Scientist: Which surface of the target, adenylyl-sulfate kinase, does this nanobody cover?

Colleague: A largely hydrophobic patch formed by helices and a neighbouring strand, with charged residues along its edge. The structures and binding outcomes here are all predictions from modelled interfaces, not measurements.

Scientist: The target sequence is: MKPFVLWMTGLPCSGKTTIVKDLQRDIPNLAMLDGDELREWFSPKDFSKEARNEHNKRVAHLAKLLLKHGVSSVVSLVSPYMENRKTAREIVGASGQFAECYVKCSLAKCEERDVKGMYAKARKGEIKQFTGIDDPYEAPENADLTIDTEHEPPSESADKIRDFLRSKSLV

The starting nanobody is: EVQLVESGGGLVQPGGSLRLSCAASGGTIRYSVIGWFRQAPGKEREFVAAILVVIGLTAYADSVKGRFTISADNSKNTAYLQMNSLKPEDTAVYYCAKGGSRRGGDWGQGTLVTVSS

Modelled complex:
Amino acid sequence: MKPFVLWMTGLPCSGKTTIVKDLQRDIPNLAMLDGDELREWFSPKDFSKEARNEHNKRVAHLAKLLLKHGVSSVVSLVSPYMENRKTAREIVGASGQFAECYVKCSLAKCEERDVKGMYAKARKGEIKQFTGIDDPYEAPENADLTIDTEHEPPSESADKIRDFLRSKSLV
Amino acid sequence: EVQLVESGGGLVQPGGSLRLSCAASGGTIRYSVIGWFRQAPGKEREFVAAILVVIGLTAYADSVKGRFTISADNSKNTAYLQMNSLKPEDTAVYYCAKGGSRRGGDWGQGTLVTVSS
Repeated sequence: MKPFVLWMTGLPCSGKTTIVKDLQRDIPNLAMLDGDELREWFSPKDFSKEARNEHNKRVAHLAKLLLKHGVSSVVSLVSPYMENRKTAREIVGASGQFAECYVKCSLAKCEERDVKGMYAKARKGEIKQFTGIDDPYEAPENADLTIDTEHEPPSESADKIRDFLRSKSLV
Repeated sequence: EVQLVESGGGLVQPGGSLRLSCAASGGTIRYSVIGWFRQAPGKEREFVAAILVVIGLTAYADSVKGRFTISADNSKNTAYLQMNSLKPEDTAVYYCAKGGSRRGGDWGQGTLVTVSS
């Protein structure tokens, strides 16, 4: 079994974390690199564009290190800029083992979900440079896989990812 | 979901040592980032140390570098925080967390470390 990096990008509250938890139930030896968790531990309270760019690079380097140790990983990160995702792919450097997954969900739907209350706080100005509100999200044009979490349950989205990984002989 | 239970706290003199344990059940920690955090009375919870268990990659807060060592034992599904050269400023309740699992207030009881003459 060849190790892989699945780089999941999408708006906050697009369903990324729920899907990763589903994948972990039956894909063994899969590390989750949760961007919010890692930011809390390694990149405290600086949400500037520069800090987010450095965090994106840090996560890519962790994913590359895991690959070198034969460990597959899923990155759950907003990763809002096309340059972020391009840089991540370049850092990881293993083209047959890196896949970008666009978790597609409209801003309106993500904001309606707002399970952590983050959109509400951003609308009140309590959170600055929040992706989708006062910072842009640049949707991928050529992701290796696109899943539409707005119009399907999380289990269906996870199954599409499993099918994709099988089609690449990665699982 | 993975359950984490902290233990090993106690009263210790300045300069002393303690080893904290973070025992996991309901799932493996091998493919997780496990972190230690602490909270002194009246202060915000702060990061102490983290380990990406499968590859042993560690990170430490500047205030504990050289004194604290985080490690993990996969056969026991347990992470450890070895605390040496303890100072009164290390007095706090210590918590462990697995990636994302304790965000939003899911913190357990923690284990109290008191460093006092």

Numbering each chain sequentially, without an antibody scheme, what touches what?

Colleague: The binder's Val33, Phe37, Phe47 and Ala50 surround target Trp41. Its CDR2 loop meets target Leu65, Leu66, His69 and Val71, while CDR3 reaches target Glu37. This is our first template, the best design so far, against which the next is judged.

Scientist: Do lysine in place of Tyr31, asparagine in place of Ile55 and methionine in place of Leu57 improve complementarity?

Colleague: No, predicted binding worsens greatly. Tyr31 hydrogen-bonds to target Asn29 and rests against Ala31 and Val71, Ile55 meets target Leu65 and His69, and Leu57 grazes target Leu62. The variant has no reliable docking position. Making two packing residues more polar may hurt, but the substitutions cannot be separated.

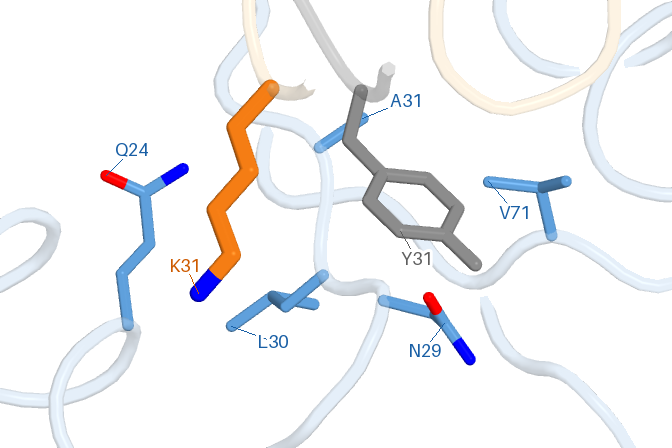
Lysine in place of Tyr31 near target Asn29, Ala31 and Val71, with the old side chain gray, the new one orange and target residues blue. Here and below, any dashes link polar atoms that lie close in one sampled model; the text goes by what most predictions agree on, which may be fewer bonds.

Scientist: Is a design with arginine in place of Tyr31, alanine in place of Val33 and leucine in place of Ile55 better, worse or the same?

Colleague: Far worse, by prediction. Again no placement is trustworthy, so the new contacts are unknown. Arginine removes the aromatic ring at 31 and alanine offers target Trp41 less surface than valine, though neither is tested alone.

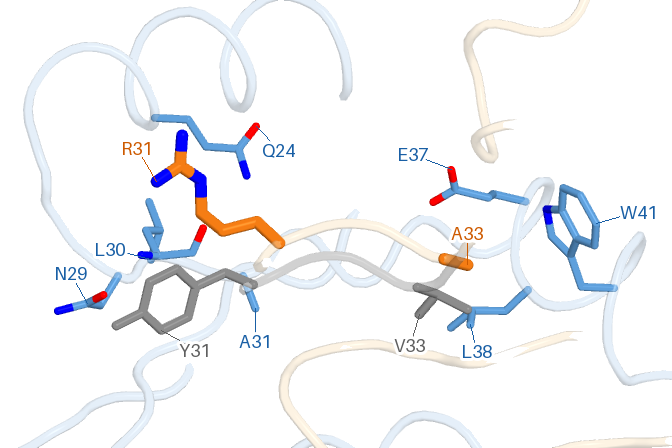
Arginine in place of Tyr31 and alanine in place of Val33, near target Asn29, Ala31 and Trp41.

Scientist: Do tryptophan in place of Tyr31, tyrosine in place of Gly35 and valine in place of Leu52 make a stronger binder?

Colleague: No, it is predicted to be weaker, and its docking is uncertain. In the template, Gly35 lies just beside target Trp41 and Leu52 touches target Leu66. Larger rings might crowd the interface, or valine might fall short. We keep the starting template.

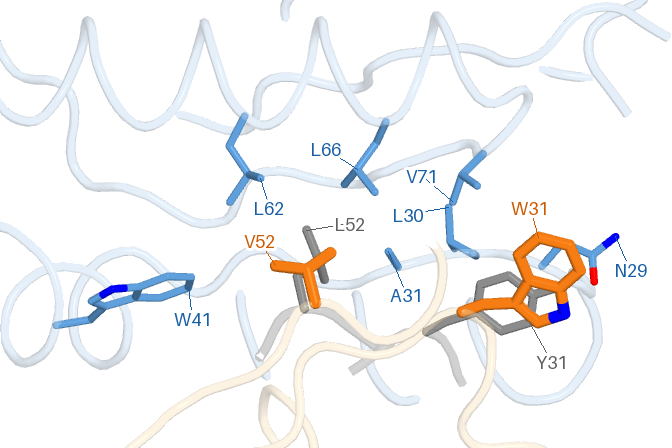
Tryptophan in place of Tyr31 and valine in place of Leu52, near target Asn29, Leu66 and Val71.

Scientist: Could methionine in place of Ile34, phenylalanine in place of Leu57 and glycine in place of Arg102 give a tighter hold?

Colleague: Yes, a tighter predicted hold, and this becomes the template. Phe57 settles against target Leu62, which leucine only brushed. Met34, like isoleucine, scarcely reaches target Trp41. Arg102 had no consistent partner, and Gly102 makes only glancing contacts. The binder's Phe47 also gains target Phe42, and the backbones of its Ser101 and Gly105 hydrogen-bond to target Lys21 and Glu37, respectively. Fuller packing and a more pliable loop may both contribute.

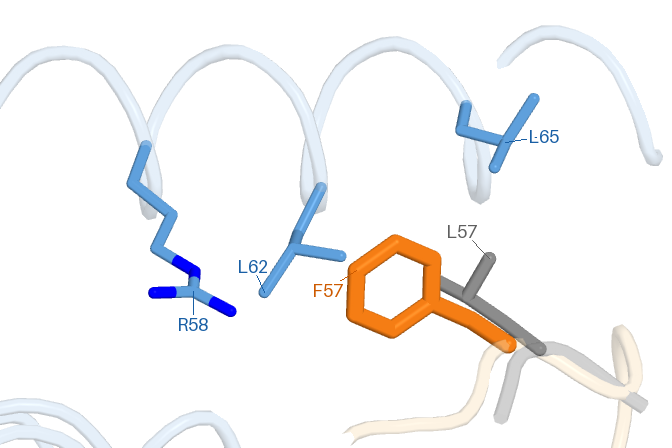
Phenylalanine in place of Leu57, near target Arg58, Leu62 and Leu65.

Scientist: Does glycine in place of Ser101 weaken binding?

Colleague: No, it strengthens predicted binding, so we carry it forward. Both residues make the same backbone hydrogen bond to target Lys21, so the contacts don't explain the gain. Perhaps glycine lets the loop bend with less strain.

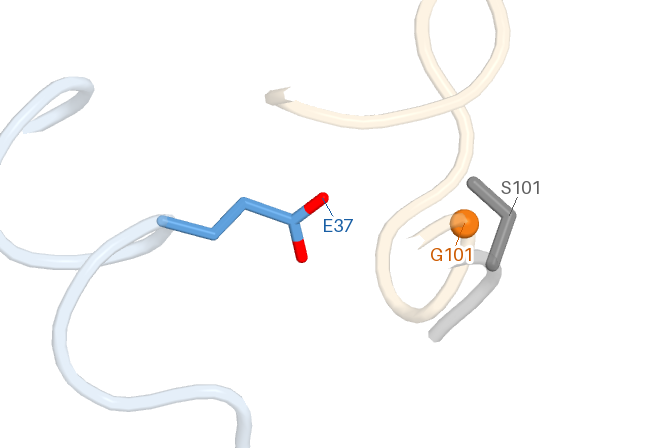
Glycine in place of Ser101, near target Glu37.

Scientist: Does phenylalanine in place of Tyr31 improve the fit?

Colleague: No, predicted binding is essentially unchanged, and tyrosine stays. The hydrogen bond to target Asn29 disappears, but the ring still lies against target Asn29, Leu30, Ala31 and Val71. The hydroxyl seems to add little.

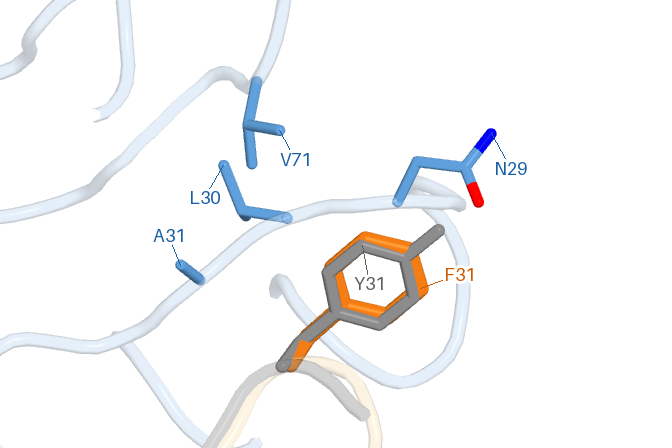
Phenylalanine in place of Tyr31, near target Asn29, Leu30, Ala31 and Val71.

Scientist: How does glutamine in place of Gly99 compare with the template?

Colleague: Better in the prediction, making it the new template. Glycine hardly reaches target Glu37 and Trp41. Glutamine contacts both, along with target Asp34 and Leu38, and hydrogen-bonds to the Asp34 backbone. It appears to fill an empty space while satisfying a polar group, outweighing the lost contact between binder Ala59 and target Phe42.

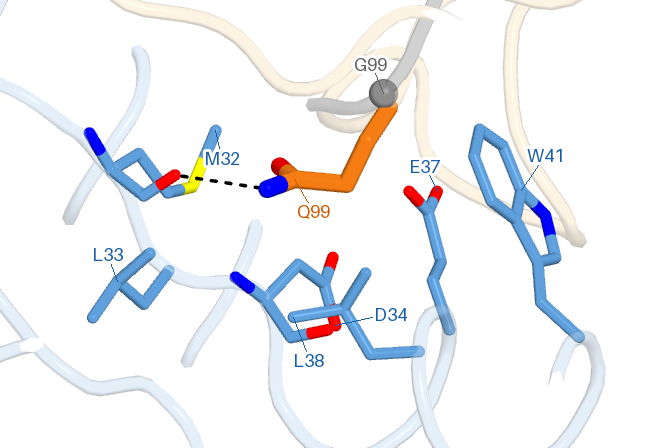
Glutamine in place of Gly99, near target Asp34, Glu37, Leu38 and Trp41.

Scientist: Is the design with lysine in place of Gln99 a stronger binder?

Colleague: No, it is expected to be much weaker. Lysine keeps only the contact with target Glu37, losing the hydrogen bond and the remaining packing. The nanobody shifts, and its Tyr31, Val33 and Phe37 lose target Leu30, Leu38 and Trp41, respectively, despite new contacts elsewhere. Acidic neighbours might seem to invite a positive charge, but this partly hydrophobic recess probably accommodates it poorly.

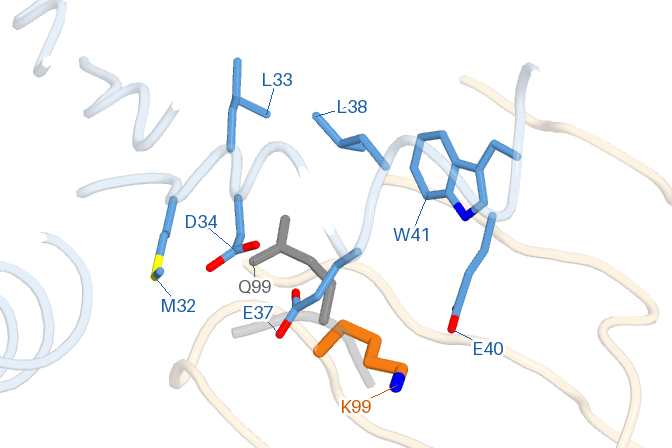
Lysine in place of Gln99, near target Asp34, Glu37, Leu38 and Trp41.

Scientist: Could leucine in place of Arg103 tighten the hold?

Colleague: No, the modelled hold stays similar, so arginine remains. It only skims target Glu37, Val115 and Lys116, whereas leucine leans on Lys116. This looks like a tolerant position at the rim.

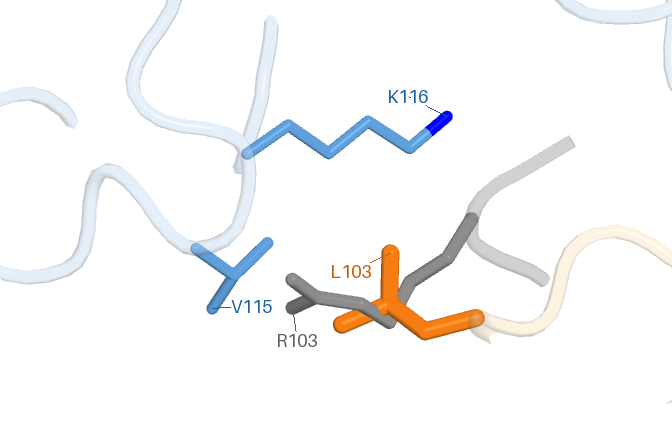
Leucine in place of Arg103, near target Val115 and Lys116.

Scientist: Does phenylalanine in place of Gly102 weaken binding?

Colleague: No, predicted binding looks unaffected, and we keep glycine. The backbone hydrogen bond from 102 to target Glu37 goes, while binder Gly100 gains one to target Lys21, possibly compensating. The ring merely brushes target Thr18, Lys21 and Val115.

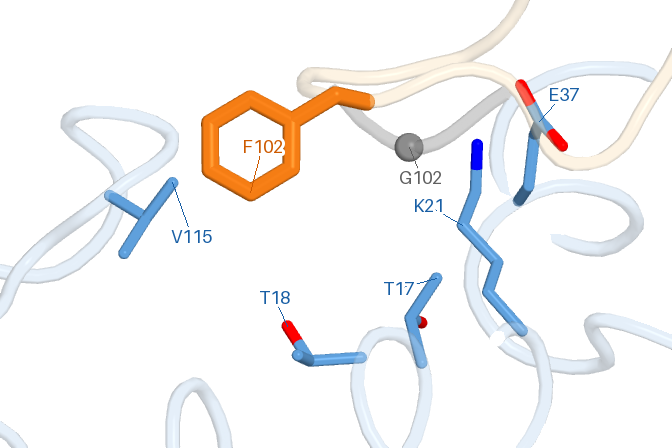
Phenylalanine in place of Gly102, near target Thr18, Lys21, Glu37 and Val115.

Scientist: Do leucine in place of Val33, serine in place of Gly35 and isoleucine in place of Val54 improve complementarity?

Colleague: No, computed binding worsens sharply. Leu33 still meets target Leu38 and Trp41, Ile54 still meets target Val71, and Ser35 loses glycine's faint contact with Trp41. Binder Tyr31 and Ala50 lose target Leu30 and Phe42, although Gly101 gains a backbone hydrogen bond to target Glu37. Added bulk may disturb a snug fit, but no single substitution can be blamed.

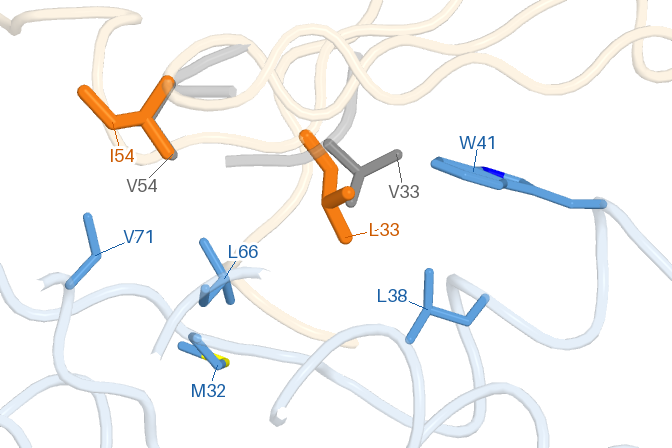
Leucine in place of Val33 and isoleucine in place of Val54, near target Leu38, Trp41 and Val71.

Scientist: Is methionine in place of Ala97 better, worse or the same?

Colleague: Much worse, the prediction says. Both residues touch target Trp41, but with methionine the binder's Gln99 loses that ring. Its Phe47 moves from target Phe42 to Trp41, and its Ala50 also loses Phe42. The longer side chain probably crowds the pocket around the tryptophan.

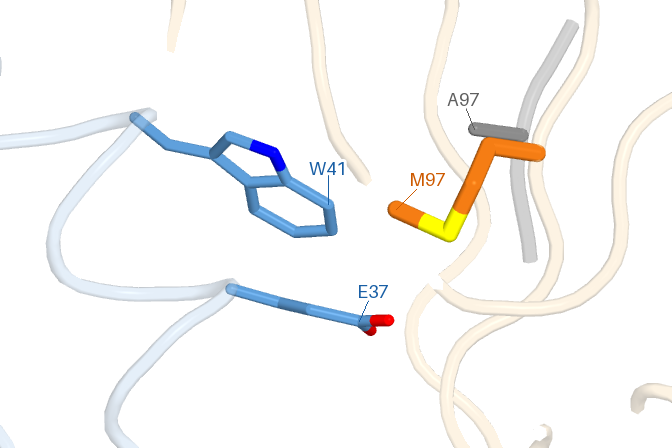
Methionine in place of Ala97, near target Glu37 and Trp41.

Scientist: With Gln99 now in the template, does phenylalanine in place of Tyr31 make a stronger binder?

Colleague: No, it is predicted to bind about as well, so tyrosine stays again. The ring keeps its neighbours, while the hydrogen bond to target Asn29 and binder Gln99's packing against target Asp34 are lost. The ring still appears to matter more than the hydroxyl.

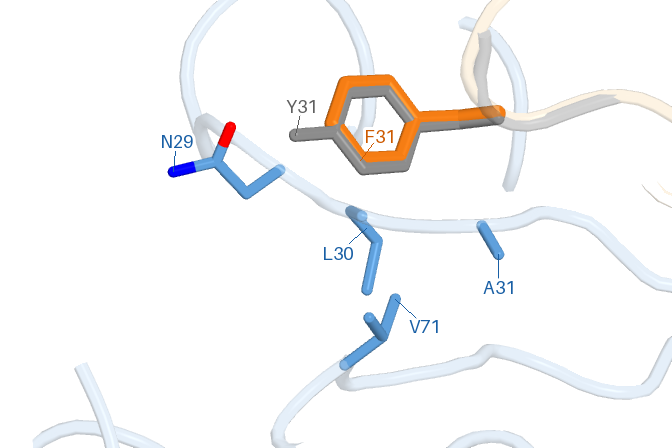
Phenylalanine in place of Tyr31 in the Gln99 template, near target Asn29, Leu30, Ala31 and Val71.

Scientist: Could valine in place of Gln99, aspartate in place of Arg103 and proline in place of Gly105 give a tighter hold?

Colleague: No, the expected hold is similar, and the template stands. Val99 keeps contact with target Asp34, Leu38 and Trp41 but loses Glu37 and the hydrogen bond. Asp103 stays peripheral, like arginine. Pro105 trades glycine's backbone hydrogen bond to target Glu37 for packing against Glu37 and Trp41. Gains and losses may cancel.

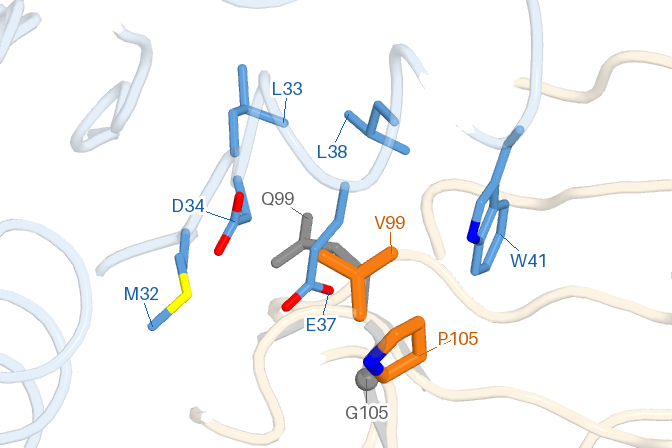
Valine in place of Gln99 and proline in place of Gly105, near target Asp34, Glu37, Leu38 and Trp41.

Scientist: Does proline in place of Gly105, by itself, weaken binding?

Colleague: No, predicted binding strengthens, and this becomes the template. Proline again rests against target Glu37 and Trp41. Binder positions 102 and 105 lose their backbone hydrogen bonds to Glu37, and Ala50 loses target Phe42, but binder Phe47 gains Trp41 and Ala59 regains Phe42. Proline's ring probably helps enclose the tryptophan and may stiffen the loop. This suggests that Val99, Asp103 or both offset its benefit in the previous design.

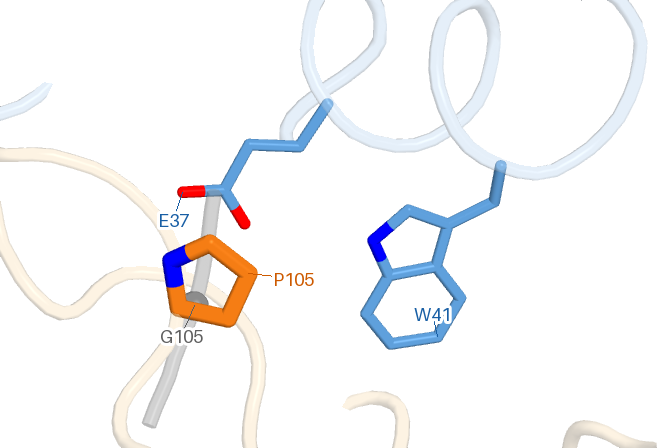
Proline in place of Gly105, near target Glu37 and Trp41.

Scientist: Does glycine in place of Ala97 improve complementarity?

Colleague: No, modelled binding worsens. Without the methyl group, position 97 almost loses target Trp41. Binder Trp107 picks up that ring, but Gln99 loses its hydrogen bond and packing with target Asp34, and Leu52 loses target Leu33. Given the methionine result, alanine seems to match the available space.

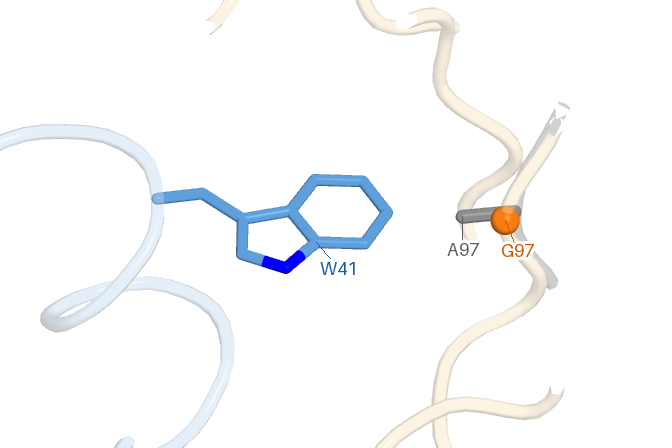
Glycine in place of Ala97, near target Trp41.

Scientist: Which design is best overall?

Colleague: The one carrying Met34, Phe57, Gln99, Gly101, Gly102 and Pro105. Its interface is modelled with confidence, and its predicted binding is far better than at the start.

Its sequence is: EVQLVESGGGLVQPGGSLRLSCAASGGTIRYSVMGWFRQAPGKEREFVAAILVVIGFTAYADSVKGRFTISADNSKNTAYLQMNSLKPEDTAVYYCAKQGGGRGPDWGQGTLVTVSS

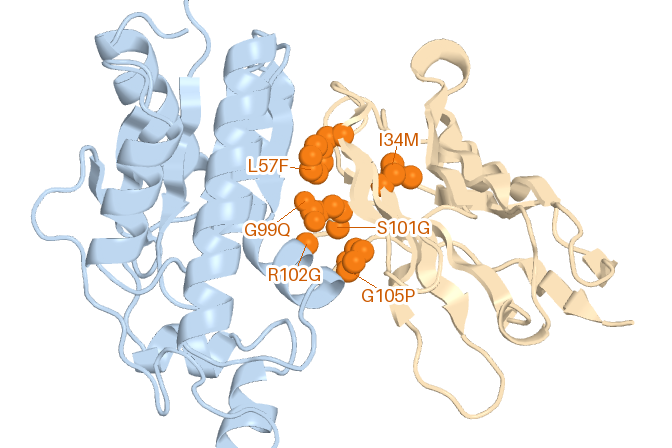
The whole final complex, with the target pale blue, the binder pale orange and side chains that differ from the start as orange spheres.

Scientist: So what does this target want from a binder?

Colleague: The predictions favor a close-fitting hydrophobic pocket around target Trp41, built from the binder's Val33, Phe37, Phe47, Ala50, Ala97 and Pro105. They favor neutral glutamine at binder position 99 to reach the target Asp34 backbone, and glycine at 101. Tyrosine and phenylalanine serve equally at 31. Binder Leu52, Val54, Ile55 and Phe57 cover target Leu62, Leu65, Leu66 and Val71, though none is varied alone, while binder positions 102 and 103 tolerate change.

The predictions argue against lysine at 99 and against either enlarging Ala97 to methionine or shrinking it to glycine. With less certainty, because those substitutions come in groups, they also discourage a positive charge at 31 and extra bulk at 33, 35 and 54.